# A nanobody against a helix-turn-helix regulator

The target was a helix-turn-helix transcriptional regulator from Enterobacterales.

Target sequence, possibly a single domain of the protein: MDKKYKIIRAREVMNLIGFRARSSFDYFYKDPENHFPAPVNITKSRYGWVSSEVDAWLAERLEARGRNNPGKDA

Starting nanobody, numbered sequentially along the chain: QVQLQESGGGVVGPGGSLRLACAFSGRTDDFAVSAWFRQTPGEERDFVAAIFSLSGSSSYGDFVEGRFTITRDNAKNTVNLQMNFLKPEDTADYYCAALEVLTPFDMRLYWGQGTQVTVSS

Co-folded model of the target and the binder:
Amino acid sequence: MDKKYKIIRAREVMNLIGFRARSSFDYFYKDPENHFPAPVNITKSRYGWVSSEVDAWLAERLEARGRNNPGKDA
Amino acid sequence: QVQLQESGGGVVGPGGSLRLACAFSGRTDDFAVSAWFRQTPGEERDFVAAIFSLSGSSSYGDFVEGRFTITRDNAKNTVNLQMNFLKPEDTADYYCAALEVLTPFDMRLYWGQGTQVTVSS
Repeated sequence: MDKKYKIIRAREVMNLIGFRARSSFDYFYKDPENHFPAPVNITKSRYGWVSSEVDAWLAERLEARGRNNPGKDA
Repeated sequence: QVQLQESGGGVVGPGGSLRLACAFSGRTDDFAVSAWFRQTPGEERDFVAAIFSLSGSSSYGDFVEGRFTITRDNAKNTVNLQMNFLKPEDTADYYCAALEVLTPFDMRLYWGQGTQVTVSS
């Protein structure tokens, strides 16, 4: 499997999913009820998210909405 | 207000190819995900393919089996689906979709009107 992994930093994730405040994002991803991917360490003090895991989280939400609301907003 | 318009559908024989295009108009905002779904009468919509704006990666439904490729053309503001080795079971209405994420609890899905693909012997 020749897949490349990108590590997405917190600011990029926040912009993607609509957080402006870091503390709100921190509570969000740490809450297991949200099922958001856990971060991985880049260094002892820096961390980020694996792009394929964030994509998978988005894909689940896309597929659920696509099944429930077909063509209504077209 | 964003509008999505599909094109490229038609009738093709088994093993043939078609290229679908979805043109975005109105807004130029980046969407978190752009995607294709398909639907046959009497069934729920099936996920076909998605392209993720931040990573640039693609995802496909299991039935695609490597036969389809989704791409994004930012210059033309289109999302394209190349479909190869088409089978009769690929016959469906194909819908373009775009996912806007305002917050994790407020996601909006926009749809095109669909384009028919018919694969017949």

The structures and the effect of every sequence change came from computational prediction, and none was measured.

## CDR2 and CDR3 against the target's helices

Trial 1 combined F52D/V101I in the nanobody, and the pair was predicted to be strongly deleterious. In the starting design, Phe52 of CDR2 lay across a target helix at Asp55, Leu58 and Ala59, while Val101 of CDR3 rested against the target's Ile17. The variant could not be placed on the target with confidence, so its contacts were unknown. An aspartate would remove the aromatic surface and bring a negative charge close to Asp55, a plausible source of trouble, but its effect could not be separated from that of the larger isoleucine. The starting design remained the running best.

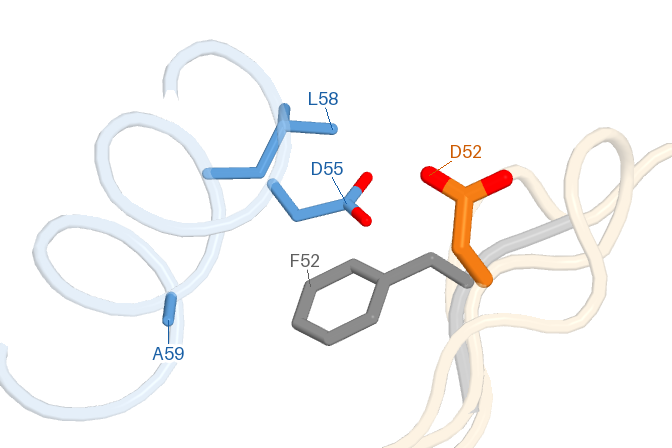
The F52D swap, laid onto the earlier design's pose beside target Asp55, Leu58 and Ala59, with the old side chain in gray, the new one in orange and target residues in blue. In every panel, a dashed line is a polar contact in that particular model; the discussion ignores those that don't recur across predictions.

In trial 2, A35L/P104I was expected to reduce affinity greatly. The nanobody's Ala35, in CDR1, had met the target's Leu62, and Pro104, in CDR3, had nestled among the target's Ile17, Phe19, Phe28 and Trp57. No reliable complex emerged after the swaps. Both kept a hydrophobic side chain against a hydrophobic surface, but both added bulk, and losing the proline also changed the constraints on the loop. Either swap could have spoiled the fit.

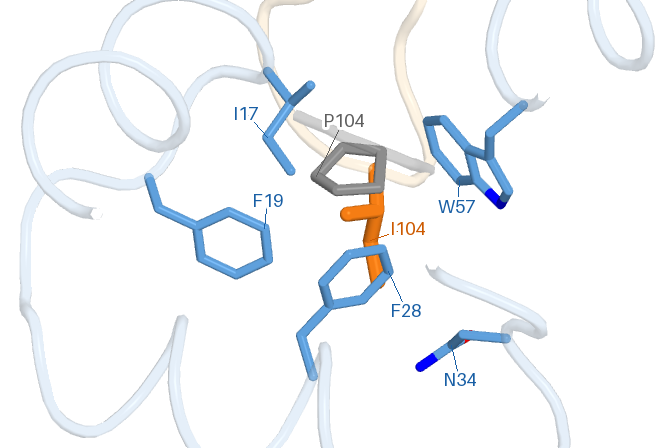
The P104I swap with target Ile17, Phe19, Phe28, Asn34 and Trp57.

Trial 3 made two swaps in CDR3, L99M/T103F, which together were predicted to be highly deleterious. The nanobody's Leu99 had leaned on the target's Leu62, whereas Thr103 had only grazed the target's Ile17 and Gly18. The variant's position was too uncertain to read new contacts from. Methionine is longer and more flexible than leucine, and phenylalanine replaces a small polar group with a large ring, but the trial did not show which mattered more.

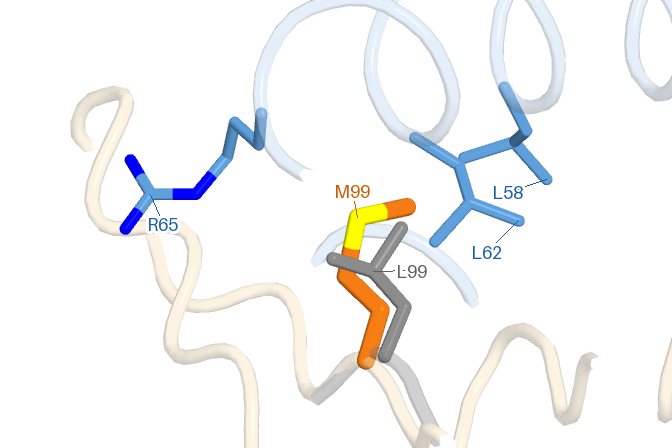
The L99M swap near target Leu58, Leu62 and Arg65.

## Around the target's Leu62 and Leu16

Trial 4 tested A35V alone, and a large loss of affinity was predicted. The methyl group of the nanobody's Ala35 had sat directly against the target's Leu62, and with valine there the model found no convincing binding mode. Since valine is also nonpolar, the likely problem was shape. It branches right next to the backbone, where there may have been room for little more than alanine.

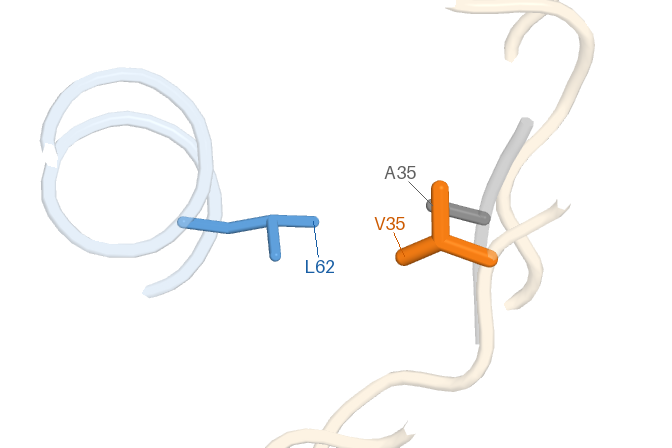
The A35V swap next to target Leu62.

L54F, in trial 5, was expected to reduce affinity sharply. Leu54 of CDR2 had fitted against the target's Ile8, Glu12 and Leu16, but the phenylalanine variant had no dependable placement. A broad, rigid ring probably could not follow a surface that suited the branched end of leucine, even though the two residues are similarly hydrophobic.

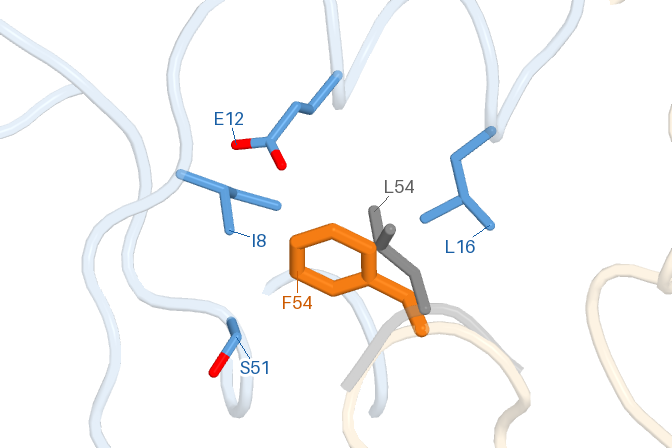
The L54F swap among target Ile8, Glu12, Leu16 and Ser51.

Trial 6 introduced A32S in CDR1 and was predicted to be strongly deleterious. The nanobody's Ala32 had made only glancing contact with the target's Leu16, yet adding a hydroxyl left the complex unresolved. A polar group may have been unwelcome beside that leucine, although so light a contact did not explain so large an effect.

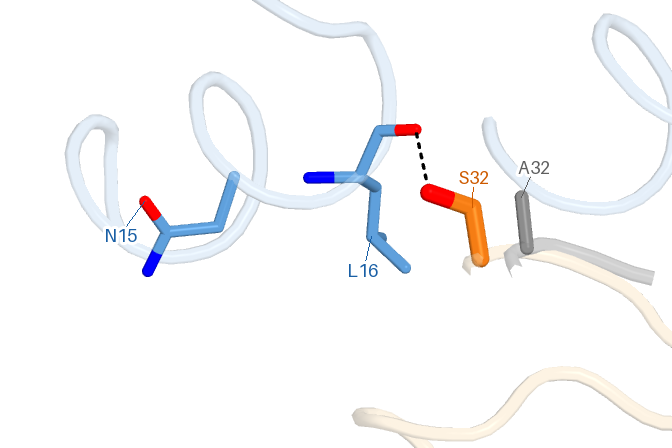
The A32S swap beside target Asn15 and Leu16.

With L99K, trial 7 brought a steep fall in expected affinity. Leu99 of CDR3 had helped to cover the target's Leu62, and no trustworthy arrangement was obtained with lysine in its place. Burying a charged amine against a hydrocarbon surface is costly, and the target's nearby Arg65 could have added repulsion.

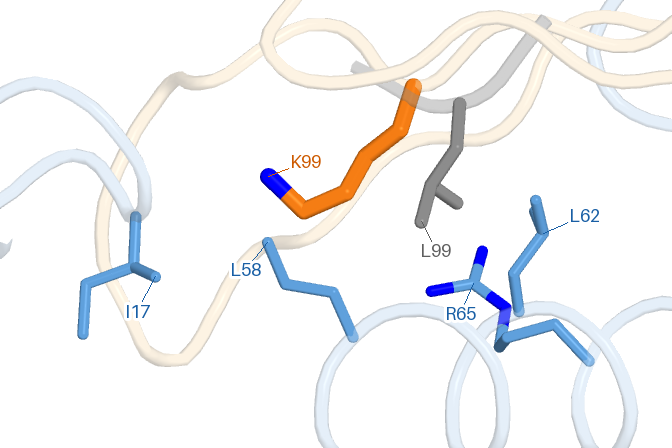
The L99K swap with target Ile17, Leu58, Leu62 and Arg65.

Trial 8 paired A32I/F105Y, a combination predicted to be severely deleterious. Before the swaps, the nanobody's Ala32 had brushed the target's Leu16, and Phe105 in CDR3 had lain against the target's Phe28. Afterward, neither residue's partners could be assigned. Isoleucine might have crowded CDR1, or the tyrosine hydroxyl might have been awkward to accommodate, but neither swap was tested alone.

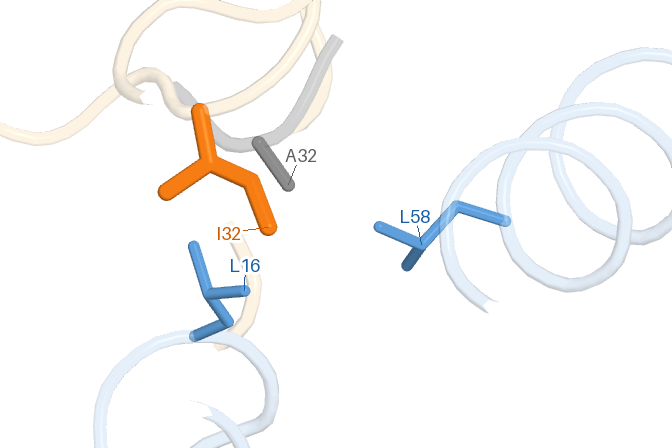
The A32I swap near target Leu16 and Leu58.

A32P followed in trial 9 and was expected to reduce affinity by a wide margin. The light contact between the nanobody's Ala32 and the target's Leu16 gave way to a model too uncertain to interpret. Proline restricts the backbone and removes its amide hydrogen, so it may have distorted CDR1. Together with the serine result, this suggested that the position needed a small nonpolar residue with an ordinary backbone.

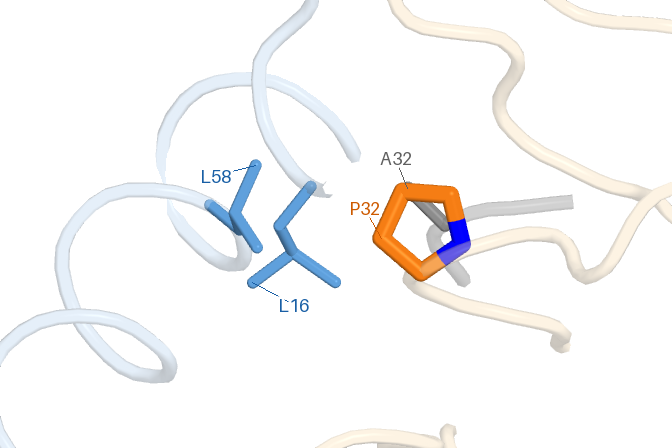
The A32P swap alongside target Leu16 and Leu58.

## Along the target helix from Asp55 to Arg65

In trial 10, F52R/T103I was predicted to be highly deleterious. The nanobody's Phe52 had covered the target's Asp55, Leu58 and Ala59, and Thr103 had skimmed the target's Ile17 and Gly18. An arginine could in principle pair with Asp55, but no credible complex was produced to support that idea. Losing the ring at 52 or the hydroxyl at 103 could each have contributed.

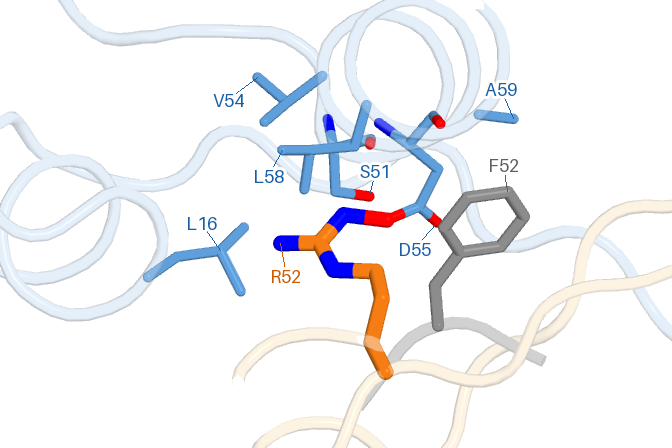
The F52R swap with target Leu16, Ser51, Val54, Asp55, Leu58 and Ala59.

Trial 11, A35F, was expected to reduce affinity drastically. Where the nanobody's Ala35 had fitted against the target's Leu62, there was now a much larger side chain, and the two proteins no longer had a well-defined arrangement. Valine and phenylalanine had each fared badly here, as had leucine in a double swap. Lack of space was the simplest reading of all three.

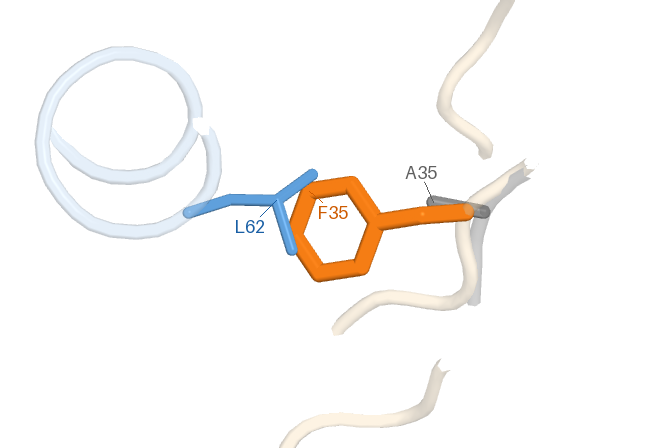
The A35F swap, laid onto the earlier design's pose next to target Leu62.

The swap in trial 12 was M107W, and it was predicted to be strongly deleterious. Met107 of CDR3 had extended along the target's Trp57, Arg61 and Arg65, with its backbone hydrogen-bonded to Arg65. The tryptophan variant could not be positioned reliably. A slender, flexible methionine can adapt to an aromatic ring and the aliphatic stems of arginines, which a rigid indole presumably could not do here. The running best was still the starting design.

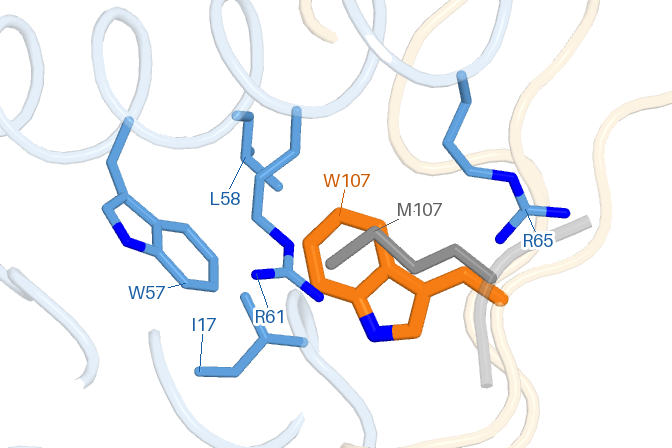
The M107W swap among target Ile17, Trp57, Leu58, Arg61 and Arg65.

Trial 13 introduced F52Y, which was expected to enhance affinity and became part of the running best. The nanobody's Tyr52 lay over the target's Asp55, Leu58 and Ala59, just as phenylalanine had. Tyrosine preserved the ring and added a hydroxyl, which may have suited a partly polar site. No new hydrogen bond appeared, however, so the contacts did not account for the gain.

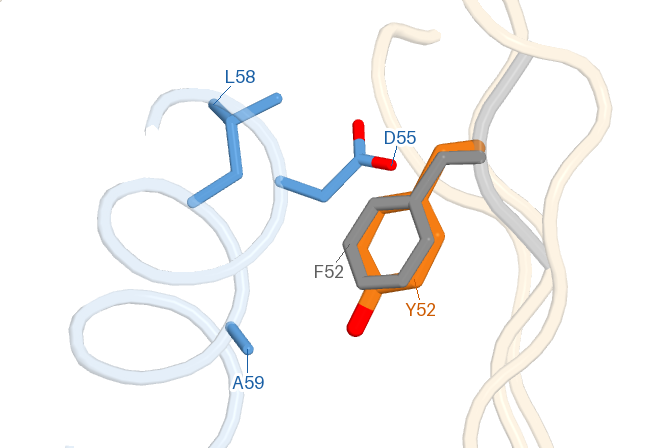
The F52Y swap against target Asp55, Leu58 and Ala59.

## CDR2 and the tip of CDR3

Trial 14 added L54I/L102M to the Tyr52 design. The pair was predicted to be deleterious and was not kept. The nanobody's Ile54 still met the target's Ile8, Glu12 and Leu16, and Met102 in CDR3, like the leucine before it, only skirted the target's Ile17 and Gly18. With the partners unchanged, the cause was unclear. Moving the branch point at 54 might have loosened the fit, but the methionine could equally have been responsible.

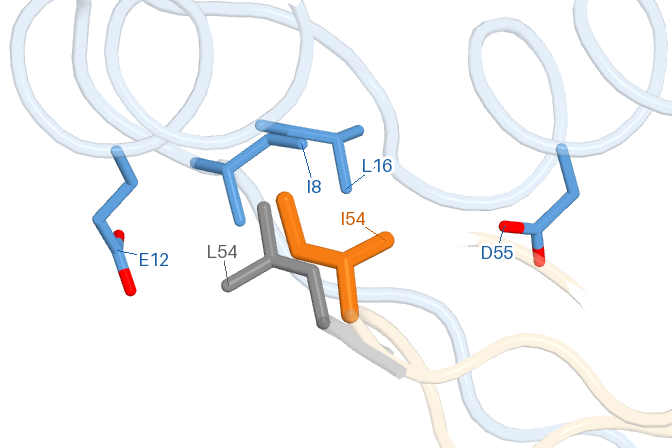
The L54I swap with target Ile8, Glu12, Leu16 and Asp55.

In trial 15, L102V/F105Q was predicted to be beneficial, and both swaps joined F52Y in the running best. The nanobody's Val102 kept the faint contact with the target's Ile17 and Gly18. Phe105 had by then been resting against the target's Phe28 and Asn34, whereas Gln105 scarcely reached them, and the neighboring Pro104 lost its contact with the target's Trp57. These thinner contacts did not explain the improvement. Smaller or more polar side chains may have let the loop settle more comfortably, but neither swap could be credited alone.

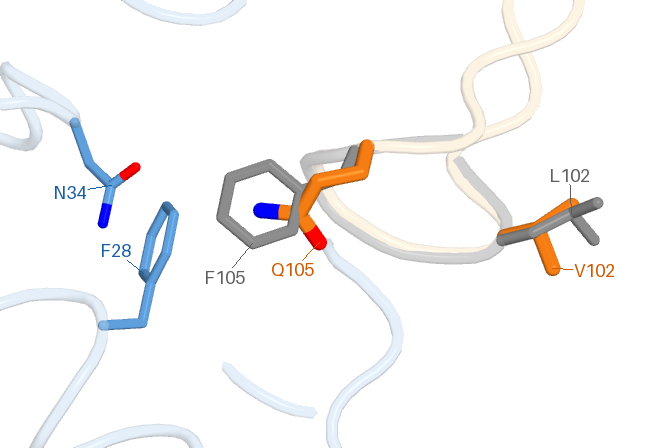
The L102V/F105Q swaps, shown with target Phe28 and Asn34.

Y52A, in trial 16, was expected to reduce affinity greatly, so Tyr52 stayed. Its ring had spanned the target's Asp55, Leu58 and Ala59, and cutting it back to a methyl group left the nanobody without a convincing placement. This single swap was the clearest evidence that the position needed a substantial side chain, probably an aromatic one. The earlier aspartate and arginine variants agreed with that reading, though each carried a second swap.

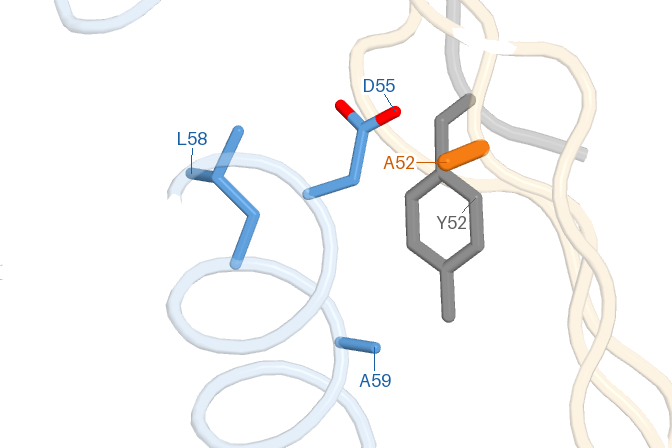
The Y52A swap beside target Asp55, Leu58 and Ala59.

Trial 17 made P104G, which was predicted to be beneficial and was carried into the running best. The nanobody's proline had contacted the target's Ile17, Phe19 and Phe28, whereas glycine formed a backbone-to-backbone hydrogen bond with Ile17. Its neighbors in CDR3 gained contacts too. Thr103 now hydrogen-bonded to the backbone of the target's Gly18 and lay against Phe19, and Gln105 closed onto the target's Phe28. Glycine has the amide hydrogen that proline lacks and allows a wider range of backbone angles, which probably let the loop approach the target's main chain. Isoleucine, tried here in a double swap on the starting design, also had that hydrogen but was neither small nor flexible.

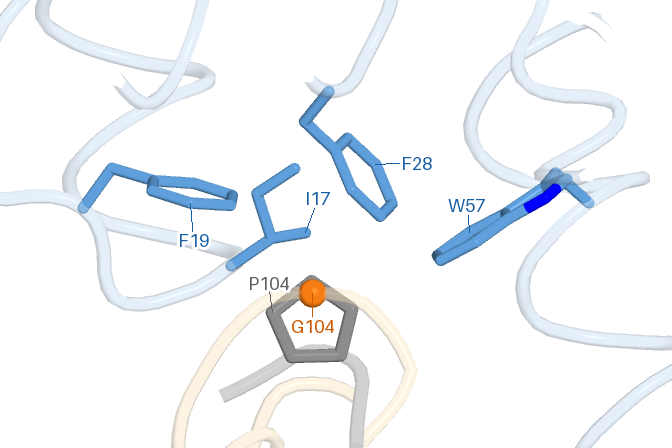
The P104G swap with target Ile17, Phe19, Phe28 and Trp57.

Trial 18 combined F31L/S57G and was predicted to be neutral, leaving the running best unchanged. Position 31 in CDR1 had no persistent contact with the target as either phenylalanine or leucine. Position 57 in CDR2 just reached the target's Asp55 as either serine or glycine. Both sat at the margin of the interface, which plausibly explained why the pair made little difference.

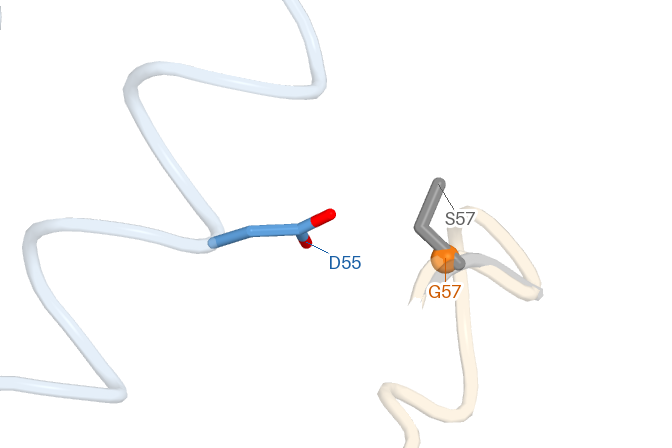
The S57G swap near target Asp55.

## The interface as a whole

The best design overall came from trial 17 and carried F52Y/L102V/P104G/F105Q. Together these swaps were expected to enhance affinity greatly over the start, and the interface was modelled with confidence.

Final nanobody sequence: QVQLQESGGGVVGPGGSLRLACAFSGRTDDFAVSAWFRQTPGEERDFVAAIYSLSGSSSYGDFVEGRFTITRDNAKNTVNLQMNFLKPEDTADYYCAALEVVTGQDMRLYWGQGTQVTVSS

In this model, the nanobody's Gln105 was much more engaged than when it first appeared. It lay against the target's Phe28 and Trp57, hydrogen-bonded to Asn34 and Arg61, and reached Arg65 with a hydrogen bond from its backbone. The nanobody's Ala32 was also seated against the target's Leu16 and Leu58.

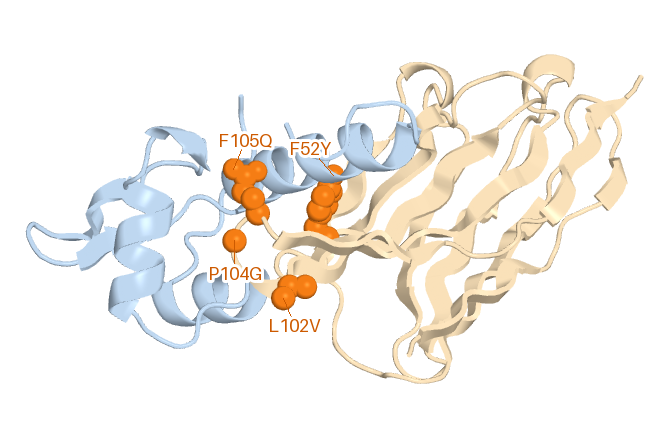
The whole final complex, with the target in pale blue, the nanobody in pale orange and the side chains that differ from the start as orange spheres.

The predictions favored a close, largely nonpolar fit along the target helix bearing Leu58 and Leu62. On the nanobody, that meant alanine at 32 and 35, leucine at 99, a flexible methionine at 107 and an aromatic ring at 52, preferably tyrosine. Leucine was also favored at 54, against the target's Ile8, Glu12 and Leu16. The nanobody's Val33, Phe37, Phe47, Leu109 and Trp111 extended the surface and Ser55 hydrogen-bonded to the target's Asp55, although none of these was varied. Val101, against the target's Ile17, was never changed alone.

At the tip of CDR3, the predictions favored flexibility and hydrogen bonding, with glycine at 104 flanked by Thr103 and Gln105. They disfavored extra bulk at 35, large rings at 54 or 107, serine or proline at 32, a positive charge at 99 and loss of the ring at 52.